The target was the WGR domain-containing protein from Desulfovibrio.

Target sequence: MTYDLPDQSTSGKFWIGEARPEGLMLHWGKQGTSGQQRFIPADKCESNNAVLELEARAAKKLRDGYVLNTTKSSL

Starting nanobody, numbered sequentially: QVQLVESGGGLVQAGGSLRLSCTASGRTSSILIIAWFRQAPGKERDRVSAITWRLGLTWYHDSVKGRFTISRDNAKNTVYLQMNSLKPEDTAVYYCAAYLLRAPGSREPLIYWGQGTQVTVSS

Folding the sequences together gives this model.
Amino acid sequence: MTYDLPDQSTSGKFWIGEARPEGLMLHWGKQGTSGQQRFIPADKCESNNAVLELEARAAKKLRDGYVLNTTKSSL
Amino acid sequence: QVQLVESGGGLVQAGGSLRLSCTASGRTSSILIIAWFRQAPGKERDRVSAITWRLGLTWYHDSVKGRFTISRDNAKNTVYLQMNSLKPEDTAVYYCAAYLLRAPGSREPLIYWGQGTQVTVSS
Repeated sequence: MTYDLPDQSTSGKFWIGEARPEGLMLHWGKQGTSGQQRFIPADKCESNNAVLELEARAAKKLRDGYVLNTTKSSL
Repeated sequence: QVQLVESGGGLVQAGGSLRLSCTASGRTSSILIIAWFRQAPGKERDRVSAITWRLGLTWYHDSVKGRFTISRDNAKNTVYLQMNSLKPEDTAVYYCAAYLLRAPGSREPLIYWGQGTQVTVSS
């Protein structure tokens, strides 16, 4: 699943999470760049569940002022 | 698709309370986060509070912390916004919104909006 909440401060940032059975794949960075990626195996996710880990991390991004937009398609 | 229906708005005196409800239907398993936004005339729509669908983690805008409480009733697919100590500056149309998980390649929107409910706080 794709979730992208750019910063409200005029500079564009992207953050994308994709929940898979084996874990959570994250992509993030400055708009217009390749950014960075990280994979969090399911056994390191909240309750061993990538969807729950995505939910927790998305809540933190909302606190940081990200707004929803899709700059990269989900796989 | 997800449908959201707000209710509970109205006219209230400053210092009073209201509870807003947002009931979700349709593909509610795709919901990641429910948020409340508000929009006063001539202003942009601002996020007021949010709650994660499964974990119940909450967020509040600084202007409402300590006065507003967001909660979820899982059995009813309903999210509530308890608004206490209301001020005239809280006057707005309040919208609930759902941030969605979507499958790869889906053309569904990532966010669905309710139709809004008016809250008016008189001095």

All structures were modeled, so every effect on binding is a prediction rather than a measurement.

The first design put glycine in place of the binder's Ile33 (CDR1), glutamate in place of Leu101 and isoleucine in place of Arg102 (both CDR3). Ile33 had rested on target Leu62 and Leu101 on Met1, while Arg102 grazed the target. These mutations were predicted to be strongly affinity-reducing. No reliable pose emerged, possibly because two hydrophobic contacts were given up. The starting nanobody remained the template.

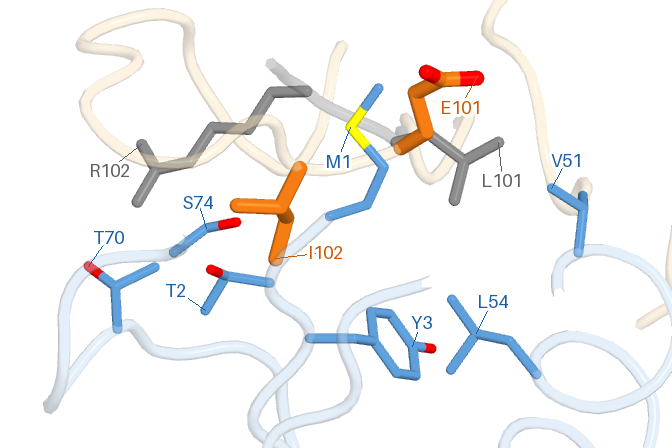
Glu101 and Ile102 overlaid on the template's pose near target Met1, Thr70 and Ser74, with old side chains gray, new ones orange and target residues blue. Each close-up shows one of several predicted models, with close polar atoms joined by dashes; a bond that most other predictions lack is treated as absent in the text.

Next came isoleucine in place of Ala103, asparagine in place of Leu110 and valine in place of Ile111, all in CDR3. Only Leu110 had made steady contact, with target Leu68 and Thr70. The bottom line was improved predicted binding, and this became the template. The new residues only brushed the target, but the pose shifted: binder Leu101 reached target Tyr3, Pro104 reached Thr2, and Arg102 formed a salt bridge with Asp4. The benefit probably came from this reseating.

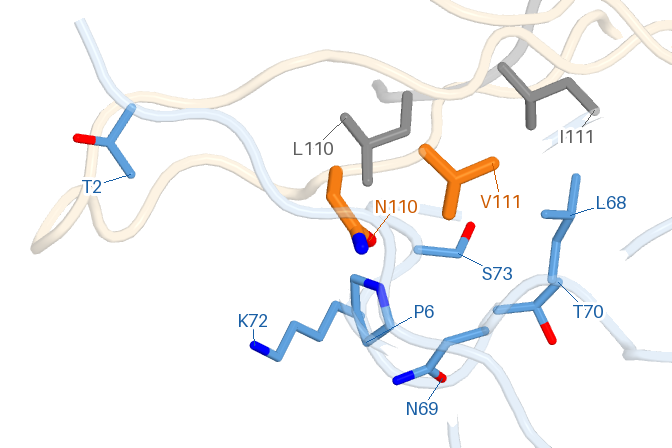
Asn110 and Val111 near target Pro6, Asn69, Thr70 and Lys72.

The third design had histidine in place of Thr52 (CDR2), serine in place of Pro104 and aspartate in place of Asn110. Thr52 had hydrogen-bonded to Glu55 on the target's helix, Pro104 lay against target Thr2, and Asn110 skimmed Pro6 and Lys72. Following these mutations, the modeled complex showed severely impaired binding, and the template stood. No pose was dependable; an imidazole may be too bulky for threonine's spot.

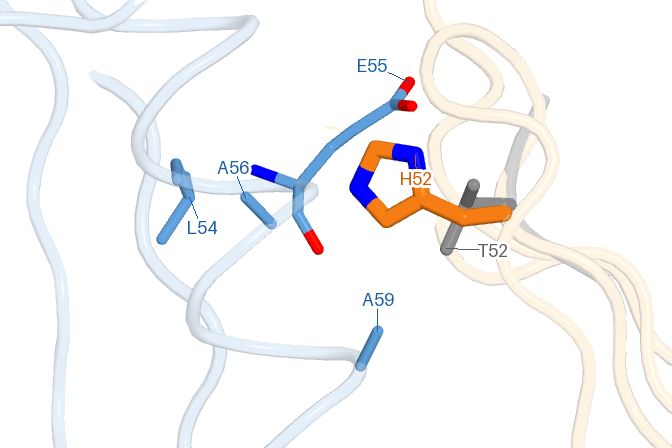
His52 overlaid on the template's pose near target Glu55 and Ala59.

Leucine in place of Ile33 was paired with glutamate in place of Leu57 (CDR2). Ile33 had sat against target Leu68, and Leu57 against Ala56 and Ala59. With these mutations, recognition was expected to continue essentially unaltered, so neither was kept. Leu33 held the same contact, while Glu57 gave up target Ala56 and formed a salt bridge with Arg63, perhaps an even trade.

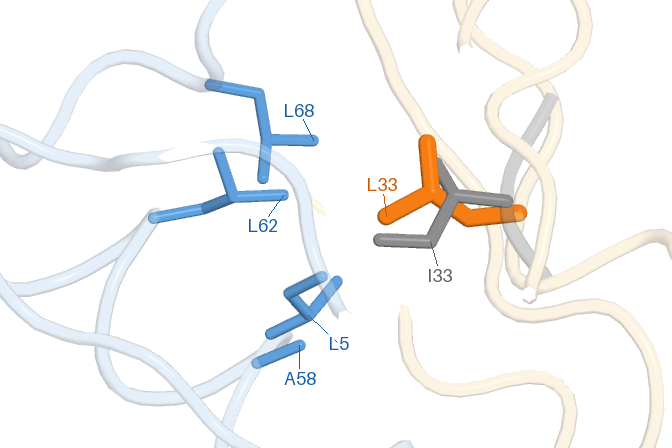
Leu33 near target Leu62 and Leu68.

Another design used phenylalanine in place of Leu55 (CDR2), histidine in place of Pro104 and phenylalanine in place of Tyr112 (CDR3). Leu55 had nestled against target Leu52, Glu55 and Ala56, and Pro104 against Thr2; Tyr112 had no steady partner. The set was predicted to be strongly affinity-reducing and was dropped. The complex could not be placed reliably. A ring may fit the helix poorly, or CDR3 may have needed proline's rigidity.

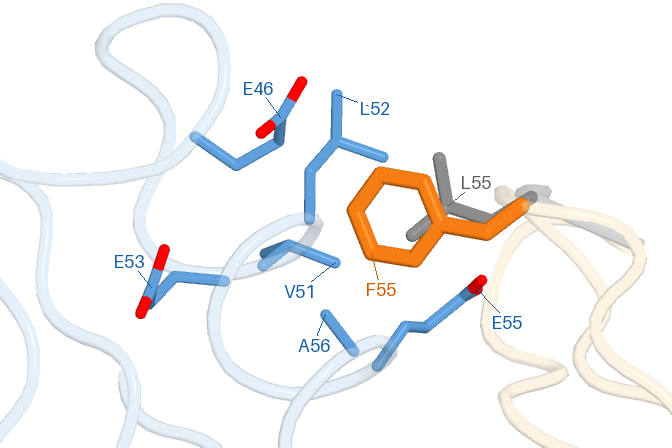
Phe55 overlaid on the template's pose near target Leu52, Glu55 and Ala56.

Glycine in place of both Thr52 and Leu55 altered two binder residues that had packed against and hydrogen-bonded to target Glu55. The upshot was far poorer predicted binding, leaving the template unchanged. No credible pose remained. Glycine offers neither a hydroxyl nor a hydrophobic side chain, and probably loosened CDR2 too.

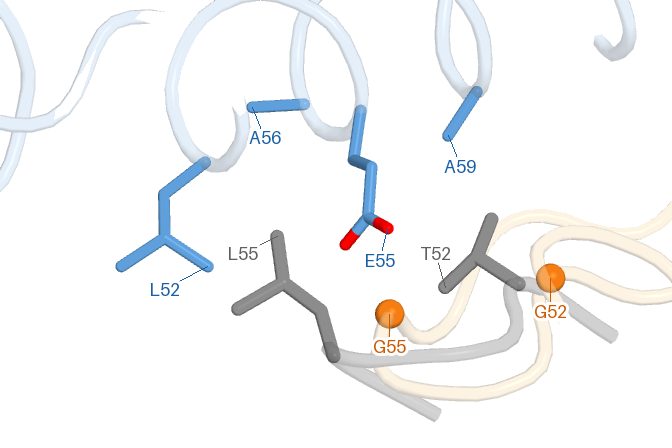
Gly52 and Gly55 near target Leu52, Glu55, Ala56 and Ala59.

Isoleucine then went in place of Leu32 (CDR1), which had leaned on target Leu5 and Glu55, and in place of Leu100 (CDR3), which grazed Asp4. Afterward the modeled complex showed about the same binding, and the template stayed. Both isomers kept their contacts, suggesting tolerance of different branching, although binder Trp59 lost its hydrogen bond to the backbone of target Leu62.

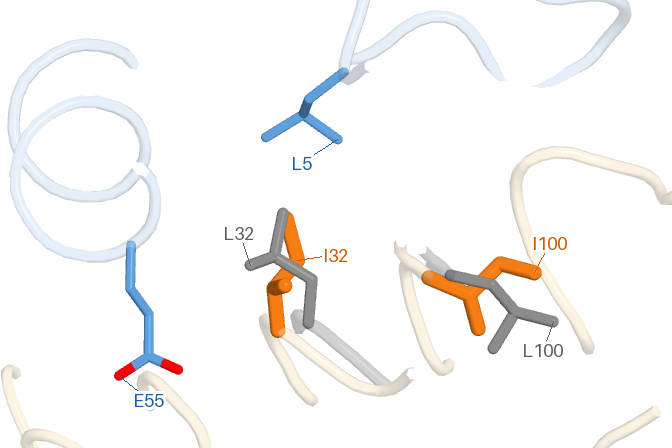
Ile32 and Ile100 with target Leu5 and Glu55.

Valine in place of Ile33 came with threonine in place of Tyr99 (CDR3); both original residues had touched Leu68 in a target loop. Recognition was expected to deteriorate, and neither was adopted. Val33 still reached target Leu68, but Thr99 met Pro6 instead. The smaller side chains probably covered that leucine less well.

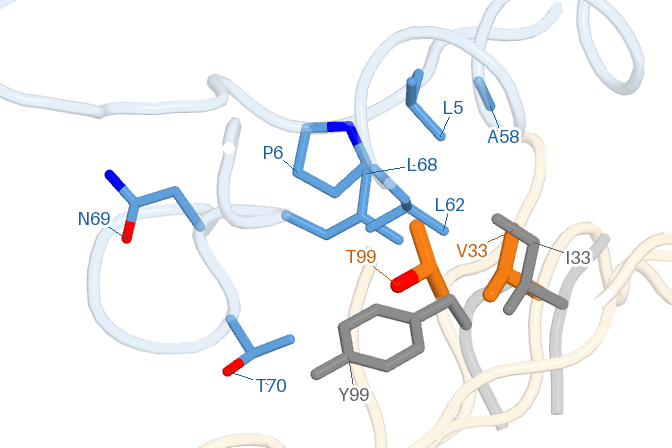
Val33 and Thr99 near target Pro6 and Leu68.

The ninth design placed asparagine in place of Leu32, the partner of target Leu5 and Glu55, and valine in place of Ile103, which barely reached Thr2. The pair was predicted to be strongly affinity-reducing and was discarded. No trustworthy pose emerged. The likelier cause was a polar amide where leucine had provided hydrophobic packing.

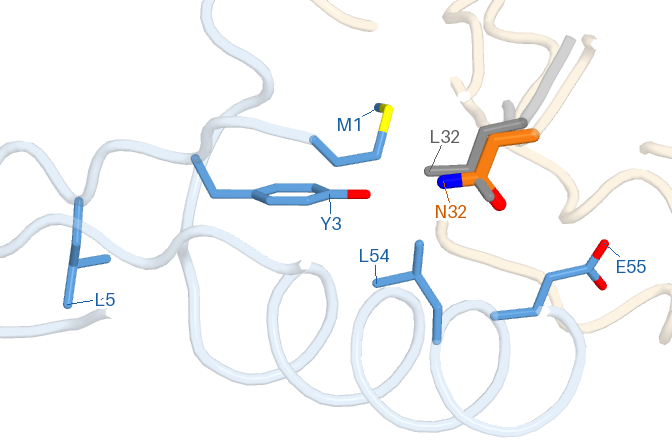
Asn32 near target Leu5 and Glu55.

Asparagine in place of Leu32 recurred, with valine in place of Arg54 (CDR2) and leucine in place of Val111. Arg54 had lain along target Val51 and Leu52 and formed a salt bridge with Glu55; Val111 had skimmed Asn69 and Thr70. The result was much poorer predicted binding, and the template held. Again the pose was unresolved. Valine cannot pair with glutamate, but Asn32 obscured its individual effect.

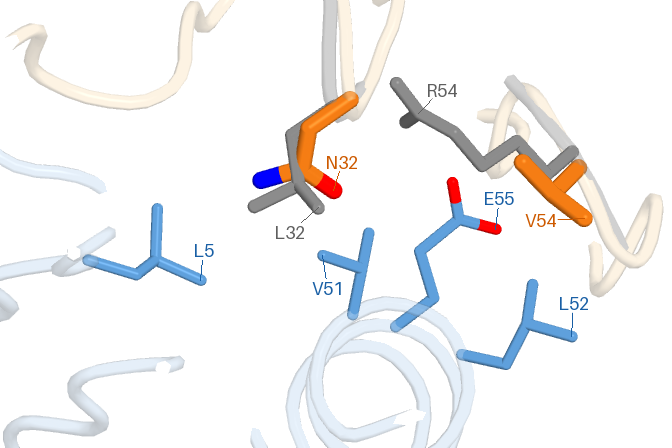
Asn32 and Val54 overlaid on the template's pose near target Leu5, Val51, Leu52 and Glu55.

Leucine in place of Ile33, beside target Leu68, returned with threonine in place of Arg107, a CDR3 residue without steady contacts. Following these mutations, the modeled complex showed improved binding and became the template. Leu33 kept its partner and Thr107 found none. Binder framework residue Arg47 gained packing on target Val67, while Arg102 lost its salt bridge. These contacts did not clearly explain the gain.

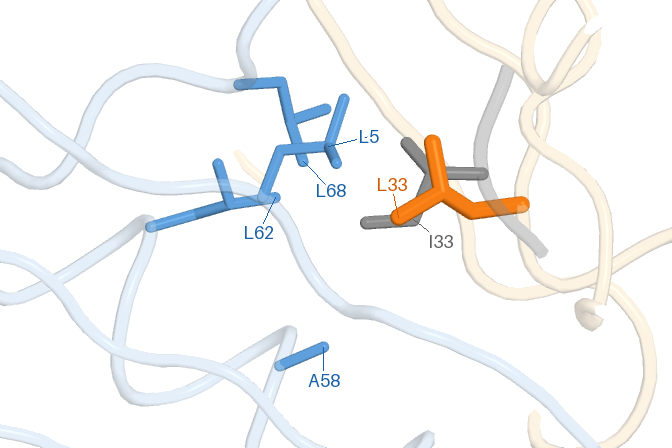
Leu33 beside target Leu5, Ala58, Leu62 and Leu68.

Next were phenylalanine in place of Tyr99, which had rested on target Leu68, and lysine in place of Arg102, which brushed Met1, Thr2 and Tyr3. Recognition was expected to improve, and both were carried forward. Phe99 packed against target Met1, Leu68 and Thr70, and Lys102 against Glu18. Shedding the hydroxyl may have let the ring settle into a largely nonpolar patch, though lysine could also have contributed.

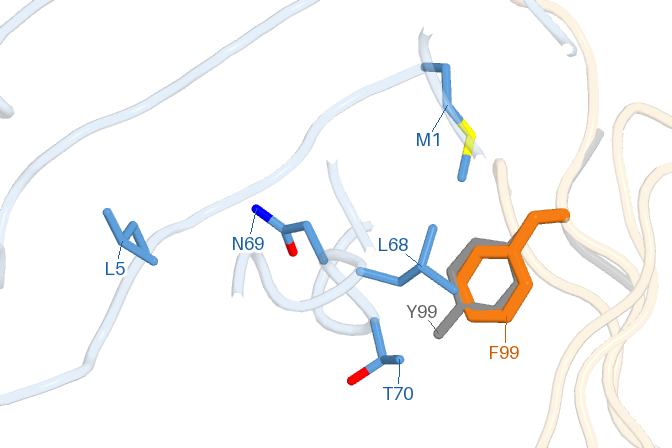
Phe99 with target Met1, Leu68 and Thr70.

Histidine in place of Pro104 accompanied tyrosine in place of Asn110. The proline had grazed target Glu18, and the asparagine lay against Lys72. The pair was predicted to be strongly affinity-reducing and was set aside. His104 skimmed target Thr2 and Asp4, and Tyr110 added Pro6, but the pose moved and binder Leu32 and Phe99 both lost target Met1. A reshaped CDR3 probably disturbed the central packing.

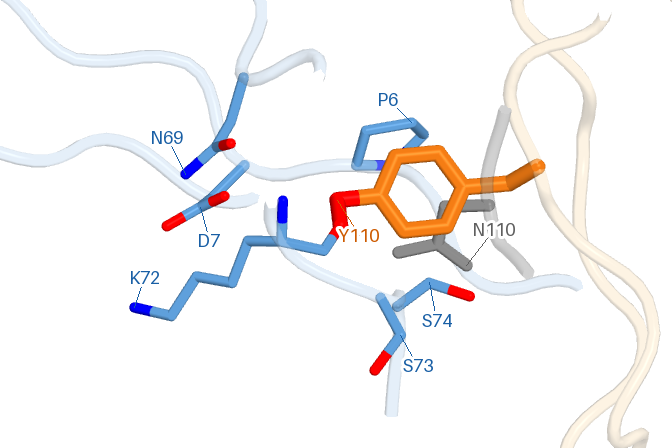
Tyr110 near target Pro6 and Lys72.

Serine in place of Leu32 came with tyrosine in place of Phe99. Leu32 had contacted target Met1, Leu54 and Glu55, and Phe99 had contacted Met1, Leu68 and Thr70. The bottom line was far poorer predicted binding, so the template remained. Ser32 hydrogen-bonded to target Tyr3 and Tyr99 to the Asn69 backbone, but neither packed on Met1. The new hydrogen bonds apparently could not repay the lost hydrophobic contact.

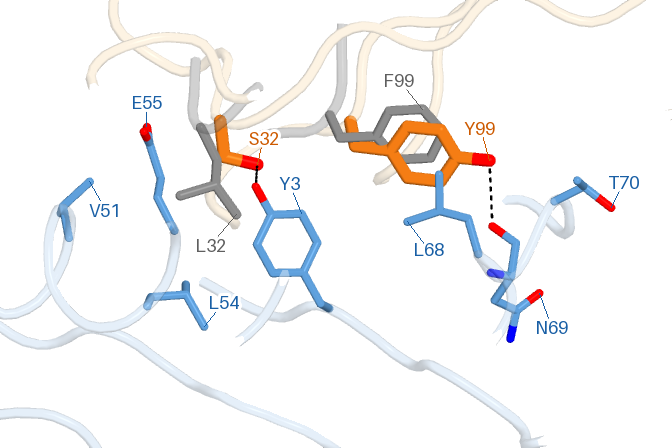
Ser32 and Tyr99 near target Tyr3, Leu68 and Asn69.

Glutamine in place of Arg54 and serine in place of Lys102 removed positive charges that had faced target Glu55 and Glu18, respectively. The modeled complex then showed impaired binding, and neither was retained. Gln54 kept its backbone hydrogen bond but lost the salt bridge and target Val51. Ser102 left target Glu18, and binder Phe99 lost Met1. Both length and charge probably mattered.

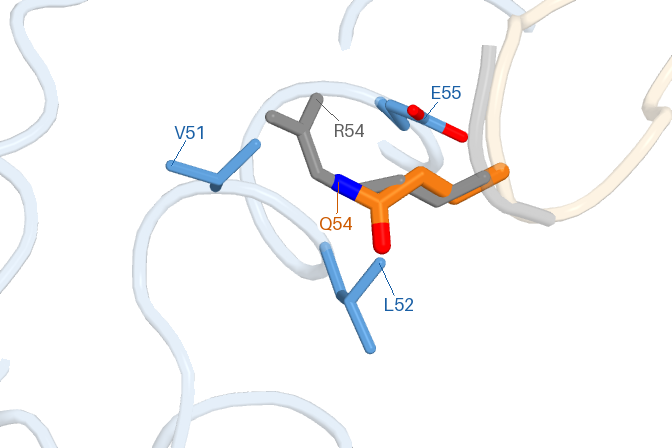
Gln54 beside target Val51, Leu52 and Glu55.

Histidine was then tried in place of both Thr52, still hydrogen-bonded to target Glu55, and Pro104, at the fringe near Glu18. Recognition was expected to deteriorate sharply, and the template stood. No convincing pose was found. Each histidine had already appeared in poorly faring designs, so either could have been responsible.

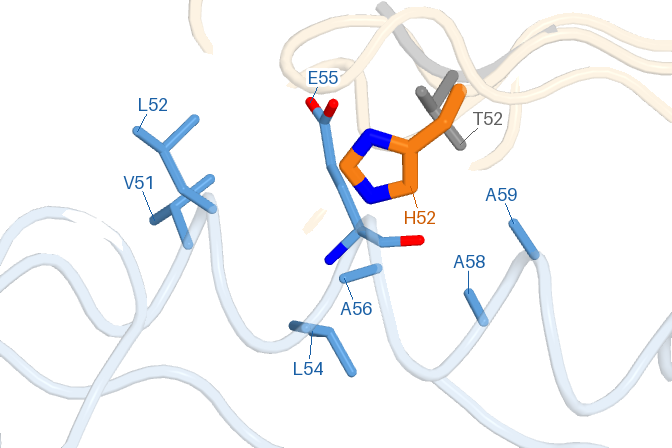
His52 overlaid on the template's pose near target Glu55, Ala58 and Ala59.

Another design combined valine in place of Ile34 (CDR1), histidine in place of Phe99 and arginine in place of Lys102. Ile34 had no steady contact, Phe99 spanned target Met1, Leu68 and Thr70, and Lys102 touched Glu18. The set was predicted to be affinity-reducing and was dropped. Arg102 formed a salt bridge with target Glu18, but His99 retained only Leu68, and binder Arg47 lost its hydrogen bond to the Tyr66 backbone. The smaller, more polar ring probably suited the patch less well.

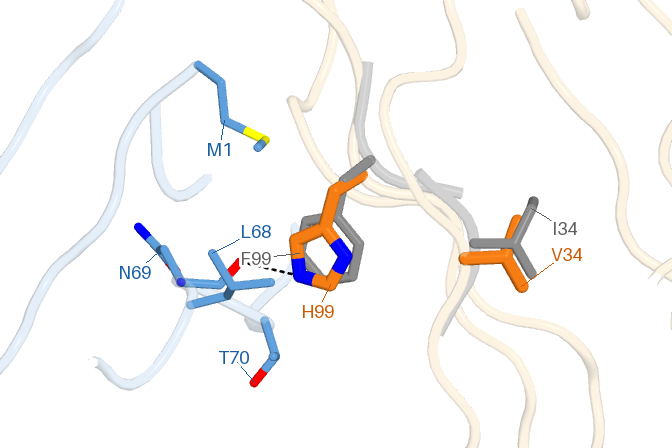
Val34 and His99 with target Met1, Leu68 and Thr70.

Asparagine in place of Arg54, the charged partner of target Glu55, was joined by proline in place of Phe99, which had covered Met1, Leu68 and Thr70. The verdict was much poorer predicted binding, and neither was kept. Asn54 hydrogen-bonded to target Glu55 without a salt bridge, and Pro99 met Tyr3 and Leu68. The pose shifted, taking binder Leu33 off target Leu68. Shortening both side chains probably weakened two anchors at once.

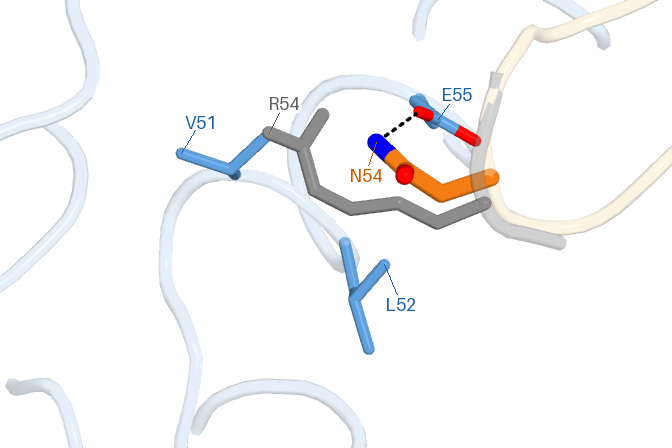
Asn54 beside target Val51, Leu52 and Glu55.

The best design overall was the twelfth, carrying Leu33, Phe99, Lys102, Ile103, Thr107, Asn110 and Val111. It was predicted to bind far better than the starting nanobody, with a confidently modeled interface.

Final sequence: QVQLVESGGGLVQAGGSLRLSCTASGRTSSILLIAWFRQAPGKERDRVSAITWRLGLTWYHDSVKGRFTISRDNAKNTVYLQMNSLKPEDTAVYYCAAFLLKIPGSTEPNVYWGQGTQVTVSS

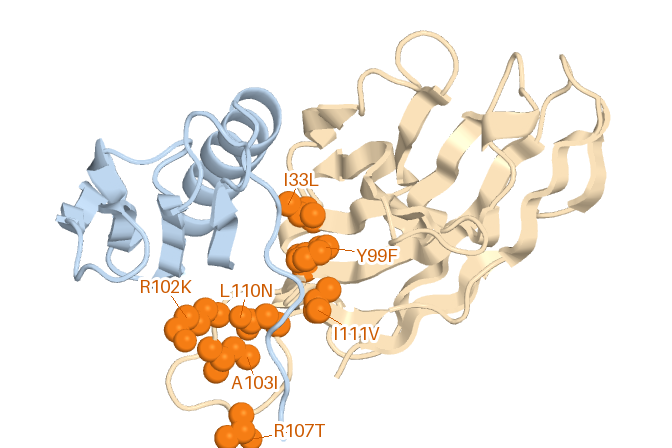
The final complex, with the target pale blue, the binder pale orange and side chains that differ from the start as orange spheres.

Although no mutation was tested alone, the predictions favored two anchors. On the target's helix around Glu55, they favored a small hydrogen-bonding threonine at binder position 52, a long, positive arginine at 54 and leucine at 55. Against target Met1, Leu54 and Leu68, they favored leucine or a similar aliphatic residue at binder positions 32 and 33, and phenylalanine at 99. Binder Arg47 and Trp59 added hydrogen bonds to the target's backbone, and Lys102 lay against target Glu18. The predictions argued against polar residues at binder position 32, small or polar ones at 99, glycine or rings at 52 and 55, and losing Arg54 or Pro104. New hydrogen bonds or salt bridges gave no predicted advantage when they came at the cost of hydrophobic packing.